Nanobody variants against a Rhodobacterales CoA-binding domain-containing protein

Target, the CoA-binding domain-containing protein: MLENPSDAEIYDLLATPLRIALVGASLNPARASHSVGNMLAGRGHHVVGVNPGHAGTPLFGQLIVARLEDVPGPVDMVDVFRQSDALPAIVETVITQMPSVKVIWTQLDVVHEEAAARARAAGLMVIQDRCPVIEYRRLF

Starting nanobody, numbered sequentially: QLQLVESGGGLVQAGGSMRLSCAASGTISNYWIGWHRQAPGKQRELVAKIIGGFPFYDDSVKGRFTISRDNTKNTVYLQMNSLKVEDTAVYYCAALRAVTDGEIYWGQGTQVTVSS

A model of the two together, with the target as the first chain:
């Protein structure tokens, strides 16, 4: 059973413009991260895609960066489209190198309870196994 | 491991209708399912996808095509109405994990030919 925040907490988070680092960005329109990233940008969020293979390419109104720690400026939320076993390294990067980050949000079927517990112990809000497209439709 | 089989393609007159089916060999509830098409000499392009029960469509088919899902039959459908000659293509069903580094499963495709 996942320990996600309440509907009210998720609503409040999404109702405010966020600076988002989207890990696992893709130029392929078939991929979830492409659709979700564009939707988030279209709602006024500042979205920077992270993908080593596409650094320097425009996406979501910004340039893709190679590494999560390379995202310019403060980041409010890290939105993860990587397999669950990538989550521990992402959490460590956030905790050690990205002090502005308040939220880690993982996409459908991305769940790593040990990494989530570590992030929560460091004071982060963790949302797992949720799609922002679905949450907007459900809550707004 | 997931296998997808498309059916329902064929020849149809412009203005006509056709329904494609995509039968999956297993549970599809955790997959993003979509229909793609590839016209001769063109790249494969997304036509429609269904995410958590919510449909999304390419602008070229919006209002004419409807994607739906029956999880009890592990089947996704594409209802195509008001068909145009430019809809002629091989139509492929795809199942994707939500993660960028996940596998994409493709069907073999079904030919749709729209004659004027």
């Amino acid at each position: 059973m996942l320990e996600n925040p309440s509907d009210a907490e998720i609503y409040d988070l999404l109702a405010t413009p966020l600076r988002i680092a989207l890990v696992g960005a893709s130029l392929n329109p078939a991929r979830a991260s492409h659709s979700v990233g564009n939707m988030l940008a279209g709602r006024g969020h500042h979205v920077v895609g992270v993908n080593p293979g596409h650094a320097g390419t425009p996406l979501f109104g910004q340039l893709i960066v190679a590494r999560l720690e390379d995202v310019p400026g403060p980041v409010d939320m890290v939105d993860v489209f990587r397999q669950s076993d990538a989550l521990p390294a992402i959490v460590e990067t956030v905790i050690t190198q990205m002090p502005s980050v308040k939220v880690i949000w993982t996409q459908l079927d991305v769940v790593h309870e040990e990494a989530a517990a570590r992030a929560r112990a460091a004071g982060l809000m963790v949302i797992q196994d949720r799609c922002p497209v679905i949450e907007y439709r459900r809550l707004f | 491991q997931l296998q997808l089989v498309e059916s329902g393609g064929g020849l149809v007159q412009a203005g006509g209708s056709m329904r494609l089916s995509c039968a999956a060999s297993g549970t599809i509830s955790n997959y993003w399912i979509g229909w793609h098409r590839q016209a001769p000499g063109k790249q494969r392009e997304l036509v429609a996808k269904i995410i958590g029960g919510f449909p999304f469509y390419d602008d070229s088919v919006k209002g004419r095509f409807t994607i739906s899902r029956d999880n009890t039959k592990n089947t996704v459908y594409l209802q195509m109405n008001s068909l145009k000659v430019e809809d002629t293509a091989v139509y492929y069903c795809a199942a994707l994990r939500a993660v960028t580094d996940g596998e994409i499963y493709w069907g073999q495709g079904t030919q749709v030919t729209v004659s004027s």

All structures and changes in binding described here are predictions, not measurements.

The first design carries T100S in CDR3. Thr100 rests against target Gly24 and hydrogen-bonds to its backbone and to target Ser33, while its own backbone bonds to target Arg31 and Phe81. Predicted affinity is about unchanged, so the start remains the reference, the best design so far, on which each new one is built. Serine keeps all these contacts, suggesting that threonine's methyl group is dispensable.

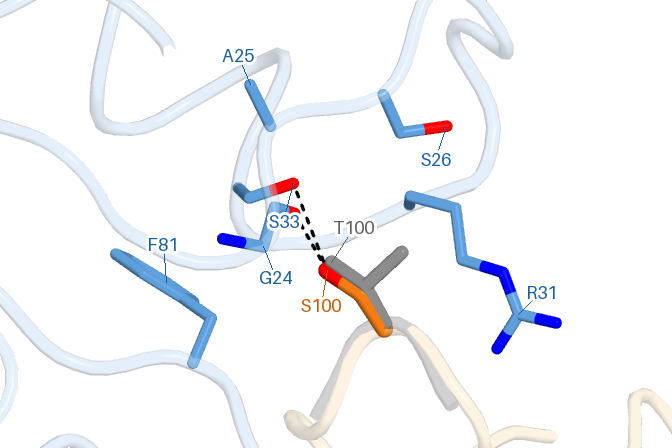
T100S near target Gly24, Arg31, Ser33 and Phe81, with the old side chain gray, the new one orange and target residues blue. The close-ups each come from a single predicted structure, whose polar contacts are dashed; the text goes by what most predictions agree on, which may be fewer bonds.

T100W puts a large indole in place of the same hydrogen-bonding threonine. Predicted affinity falls. The complex cannot be modelled reliably, perhaps because tryptophan is too bulky and lacks the hydroxyl.

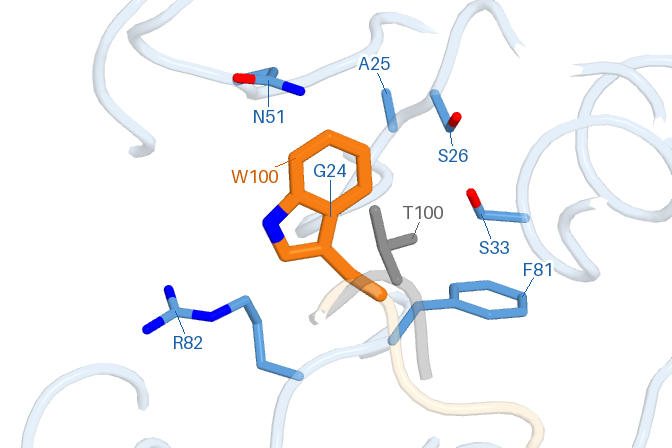
T100W near target Gly24, Ser33, Phe81 and Arg82.

E103P replaces a CDR3 glutamate that only grazes target Arg31. This design is expected to be a stronger binder and becomes the reference. Pro103 makes no lasting target contact, though binder Phe54 now reaches target Val133. Proline may act indirectly by stiffening the loop.

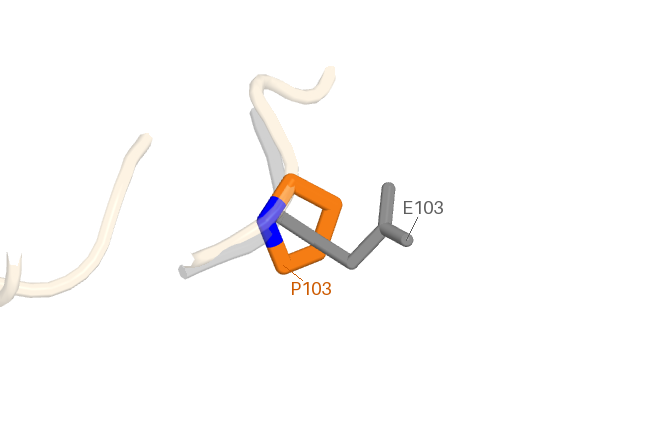
E103P, with no target residue close enough to be drawn.

T100Y exchanges the threonine bonded to target Gly24 and Ser33 for a phenol ring. The mutation is expected to hurt. Tyr100 still touches Gly24 and keeps its own backbone bonds, but the hydrogen bonds to Gly24 and Ser33 disappear, as does the salt bridge from binder Asp101 to target Arg82. The site seems to need its hydroxyl on a short side chain.

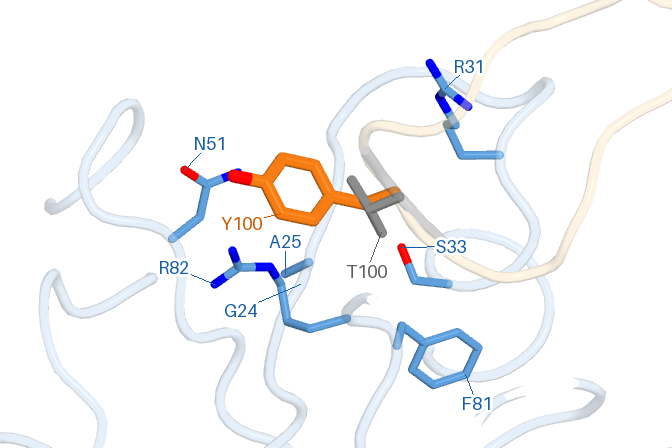
T100Y among target Gly24, Arg31, Ser33, Phe81 and Arg82.

K49G removes a CDR2 side chain that hydrogen-bonds to target Ser35 and the backbone of target Pro29. The result is expected to be a weaker binder. Gly49 has no stable contact, and a new one between binder Ile51 and target Leu108 apparently cannot make up for the lost bonds.

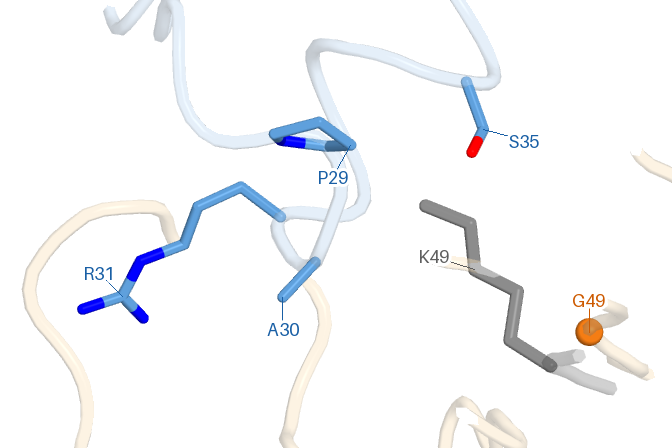
K49G beside target Pro29, Ala30, Arg31 and Ser35.

V99G strips away the CDR3 side chain lying against target Phe81 and Arg82. Predicted affinity falls sharply, and no dependable binding mode emerges. Glycine probably both gives up hydrophobic packing and loosens the loop next to binder Thr100.

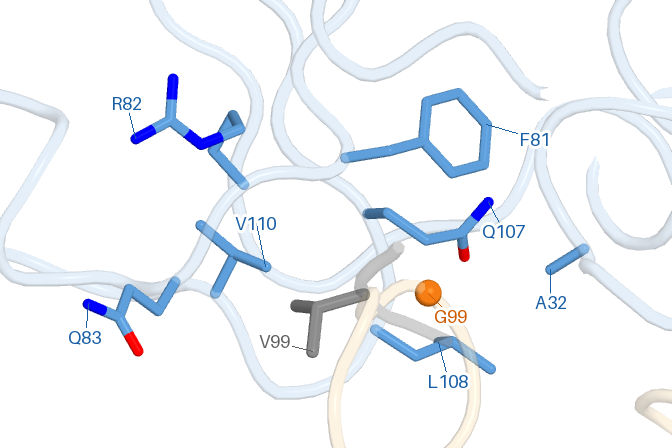
V99G laid onto the reference pose, near target Phe81, Arg82 and Gln83.

W32Y+R97N alters two loops. In CDR1, Trp32 touches target Ala32, Val36 and Cys131, and in CDR3, Arg97 forms a salt bridge with target Asp109. The pair is predicted to be harmless but brings no gain, so the reference stays. The smaller Tyr32 touches target Ala32 and Leu108, while Asn97 has no steady partner. Elsewhere, binder Lys49 gains a hydrogen bond to target Arg31 and binder Thr100 loses one, among other shifts that may cancel out.

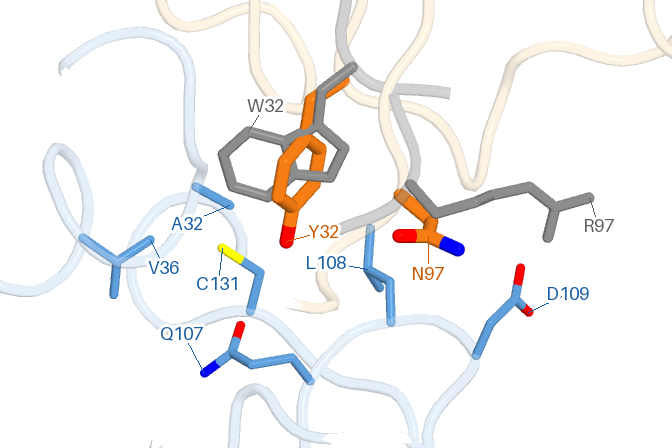
W32Y+R97N with target Ala32, Val36, Leu108, Asp109 and Cys131.

R97N alone gives up the salt bridge to target Asp109 while keeping binder Trp32. Predicted affinity rises, making this the reference. Asn97 again has no steady partner, but binder Asn30 now hydrogen-bonds to Asp109 and binder Lys49 to the backbone of target Ala30, which may account for the gain. By comparison, W32Y appears to offset this benefit in the previous design.

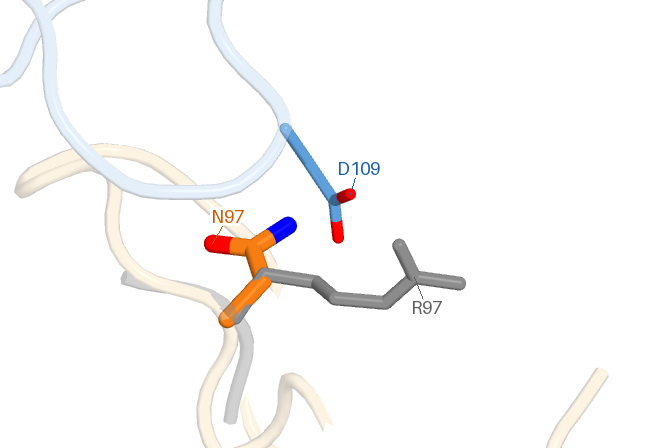
R97N beside target Asp109.

G52I+F56V changes CDR2, where Gly52 just brushes target Ile134 and Phe56 lies against target Ser35 and Val133. The pair is predicted to be very harmful, leaving the nanobody without a reliable placement. Isoleucine may crowd the target helix, or valine may fail to replace the ring's packing, but the two effects cannot be separated.

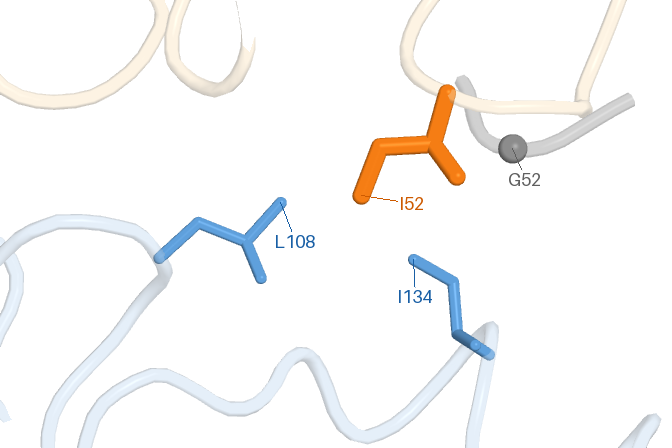
G52I near target Leu108 and Ile134.

G102W adds a large side chain to a CDR3 glycine whose backbone hydrogen-bonds to target Arg31. This is expected to be a much weaker binder. No convincing complex forms in the model, possibly because the loop needs glycine's small size or unusual backbone angles here.

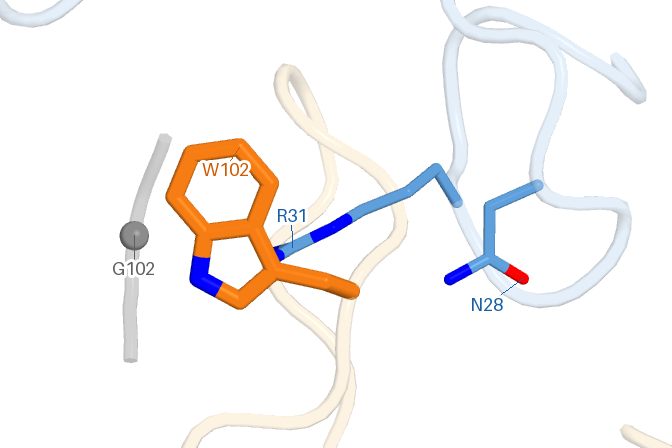
G102W laid onto the reference pose, beside target Asn28 and Arg31.

K49M replaces the lysine that now bonds to target Ser35 and the backbone of target Pro29, Ala30 and Arg31. Predicted affinity falls steeply, and the binding mode becomes uncertain. Methionine has similar reach but cannot donate hydrogen bonds. It may fare worse than glycine because it also leaves a nonpolar group against polar backbone.

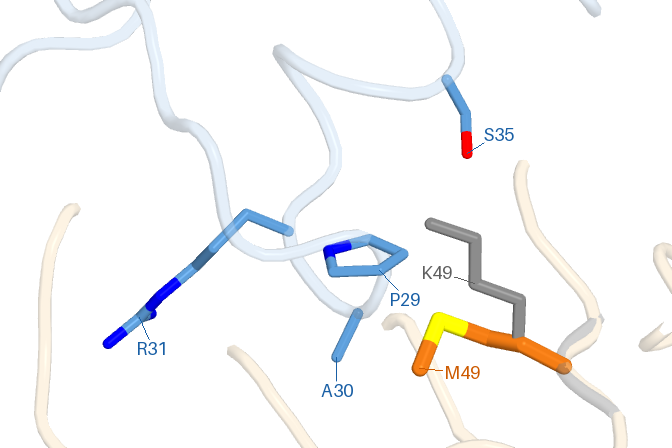
K49M laid onto the reference pose, with target Pro29, Ala30, Arg31 and Ser35.

K49I+F54L changes that lysine along with CDR2 Phe54, which contacts target Val133, Ile134 and Arg137. Together they are expected to hurt badly, and no contacts can be assigned with confidence. Losing the lysine's bonds is a plausible cause, while the share of F54L is unknown.

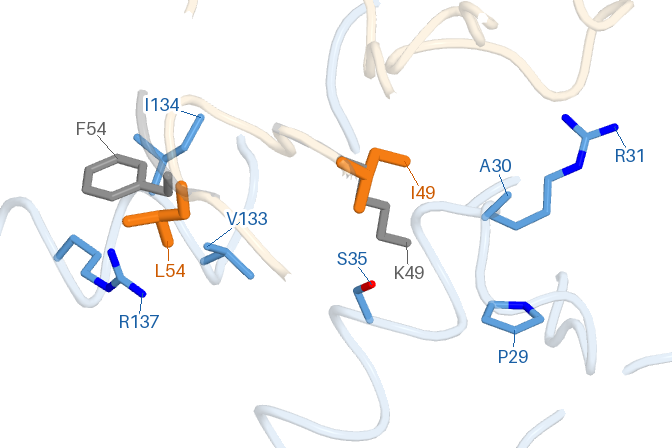
K49I+F54L laid onto the reference pose, near target Pro29, Ser35, Val133, Ile134 and Arg137.

K49N+A98V puts a shorter polar residue at the lysine's site and enlarges CDR3 Ala98, which sits against target Gln107 and Leu108. Predicted affinity drops far below the reference, with no trustworthy docked structure. Asparagine may be too short to bridge the lysine's partners, though crowding by valine could also contribute.

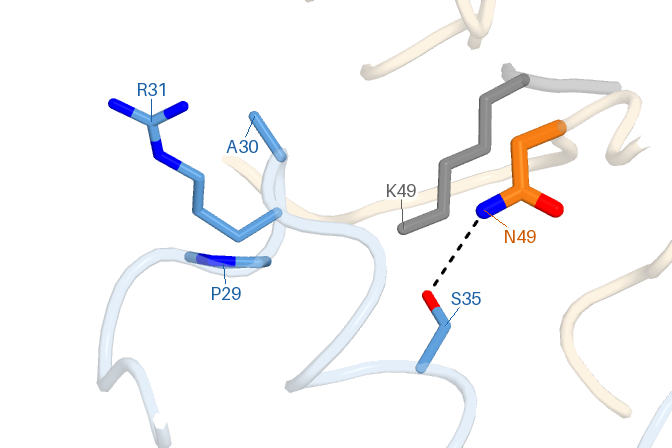
K49N near target Pro29, Ala30, Arg31 and Ser35.

V99F+G102D replaces two CDR3 residues whose backbones bond to target Arg31, with Val99 also touching target Phe81 and Arg82. The combination is predicted to be strongly harmful, and the model settles on no clear arrangement. Phenylalanine may overfill valine's space, or aspartate may distort the loop despite the nearby positive charge.

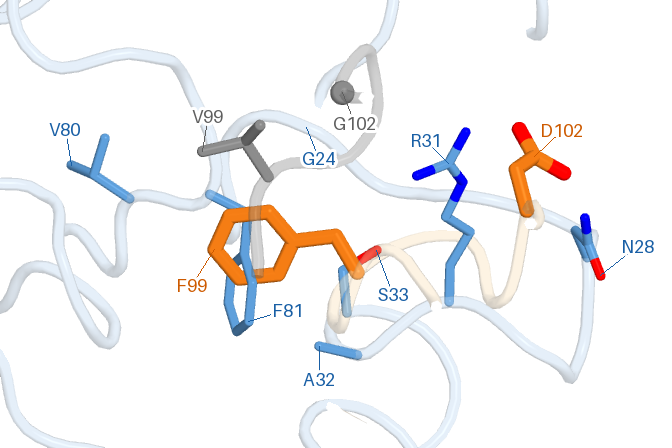
V99F+G102D laid onto the reference pose, near target Gly24, Arg31, Ser33 and Phe81.

S29I+G52S changes CDR1 Ser29, which has no lasting target contact, and Gly52, at the edge of target Ile134. This design is expected to be a much stronger binder and becomes the reference. Ser52 nestles against Ile134, Ile29 still has no steady contact, and binder Asn30 gains one with target Leu108. Serine may fill a small gap and isoleucine may reposition CDR1, but neither is tested alone.

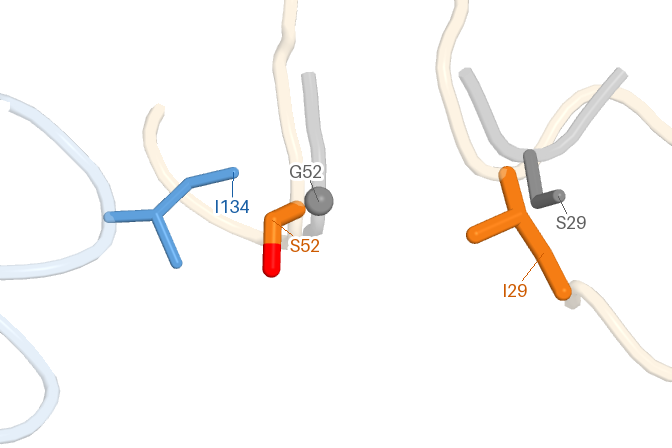
S29I+G52S with target Ile134.

N97R returns arginine to a position where asparagine makes no stable contact. The mutation is predicted to be helpful and is kept. The salt bridge to target Asp109 returns, while binder Ala98 loses touch with target Gln107. Since the opposite mutation is favored before S29I+G52S, the preference here seems to depend on the surrounding loops, in a way the contacts do not fully explain.

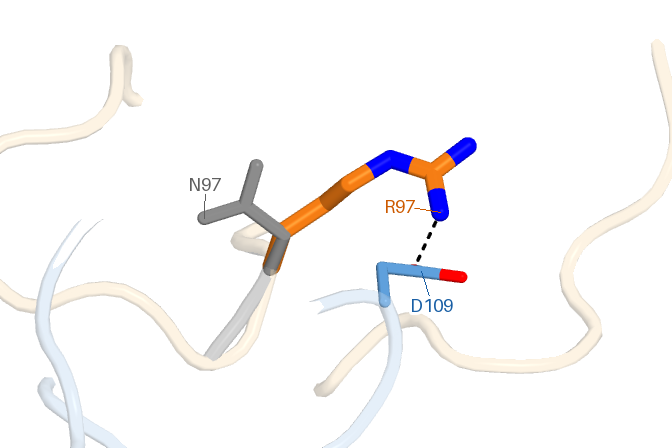
N97R beside target Asp109.

The best design overall carries S29I+G52S+E103P and is expected to be a much stronger binder than the start: QLQLVESGGGLVQAGGSMRLSCAASGTIINYWIGWHRQAPGKQRELVAKIISGFPFYDDSVKGRFTISRDNTKNTVYLQMNSLKVEDTAVYYCAALRAVTDGPIYWGQGTQVTVSS

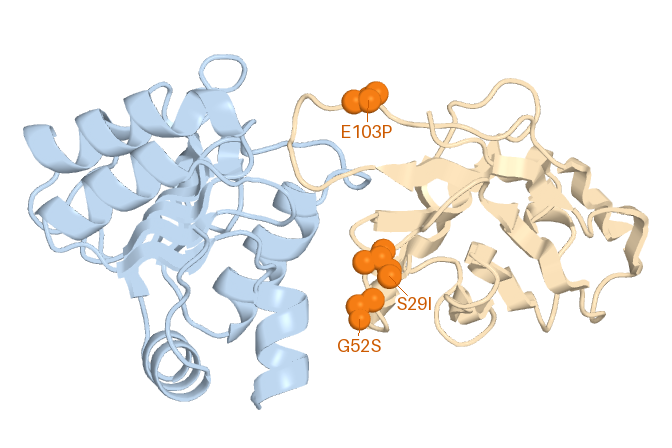
The final complex, with the target pale blue, the binder pale orange and side chains that differ from the start as orange spheres.

The predictions favor a compact CDR3 fitted against target Gly24, Arg31, Ser33 and Phe81. On the binder, that means valine at 99, a short hydroxyl side chain at 100 and glycine at 102, supported by proline at 103. They also favor binder Lys49, whose long amine-tipped side chain reaches target Ser35 and the backbone from Pro29 to Arg31.

Around this core, the favored binder keeps Trp32 against target Ala32 and Val36, and Phe54 and Phe56 against target Val133, although neither phenylalanine is varied alone. It pairs Ile29 with a small Ser52 beside target Ile134, and in that setting Arg97 is preferred opposite target Asp109. The binder changes to avoid, on these predictions, are replacing Lys49, removing the side chain at 99 and putting bulky rings at 100 or 102.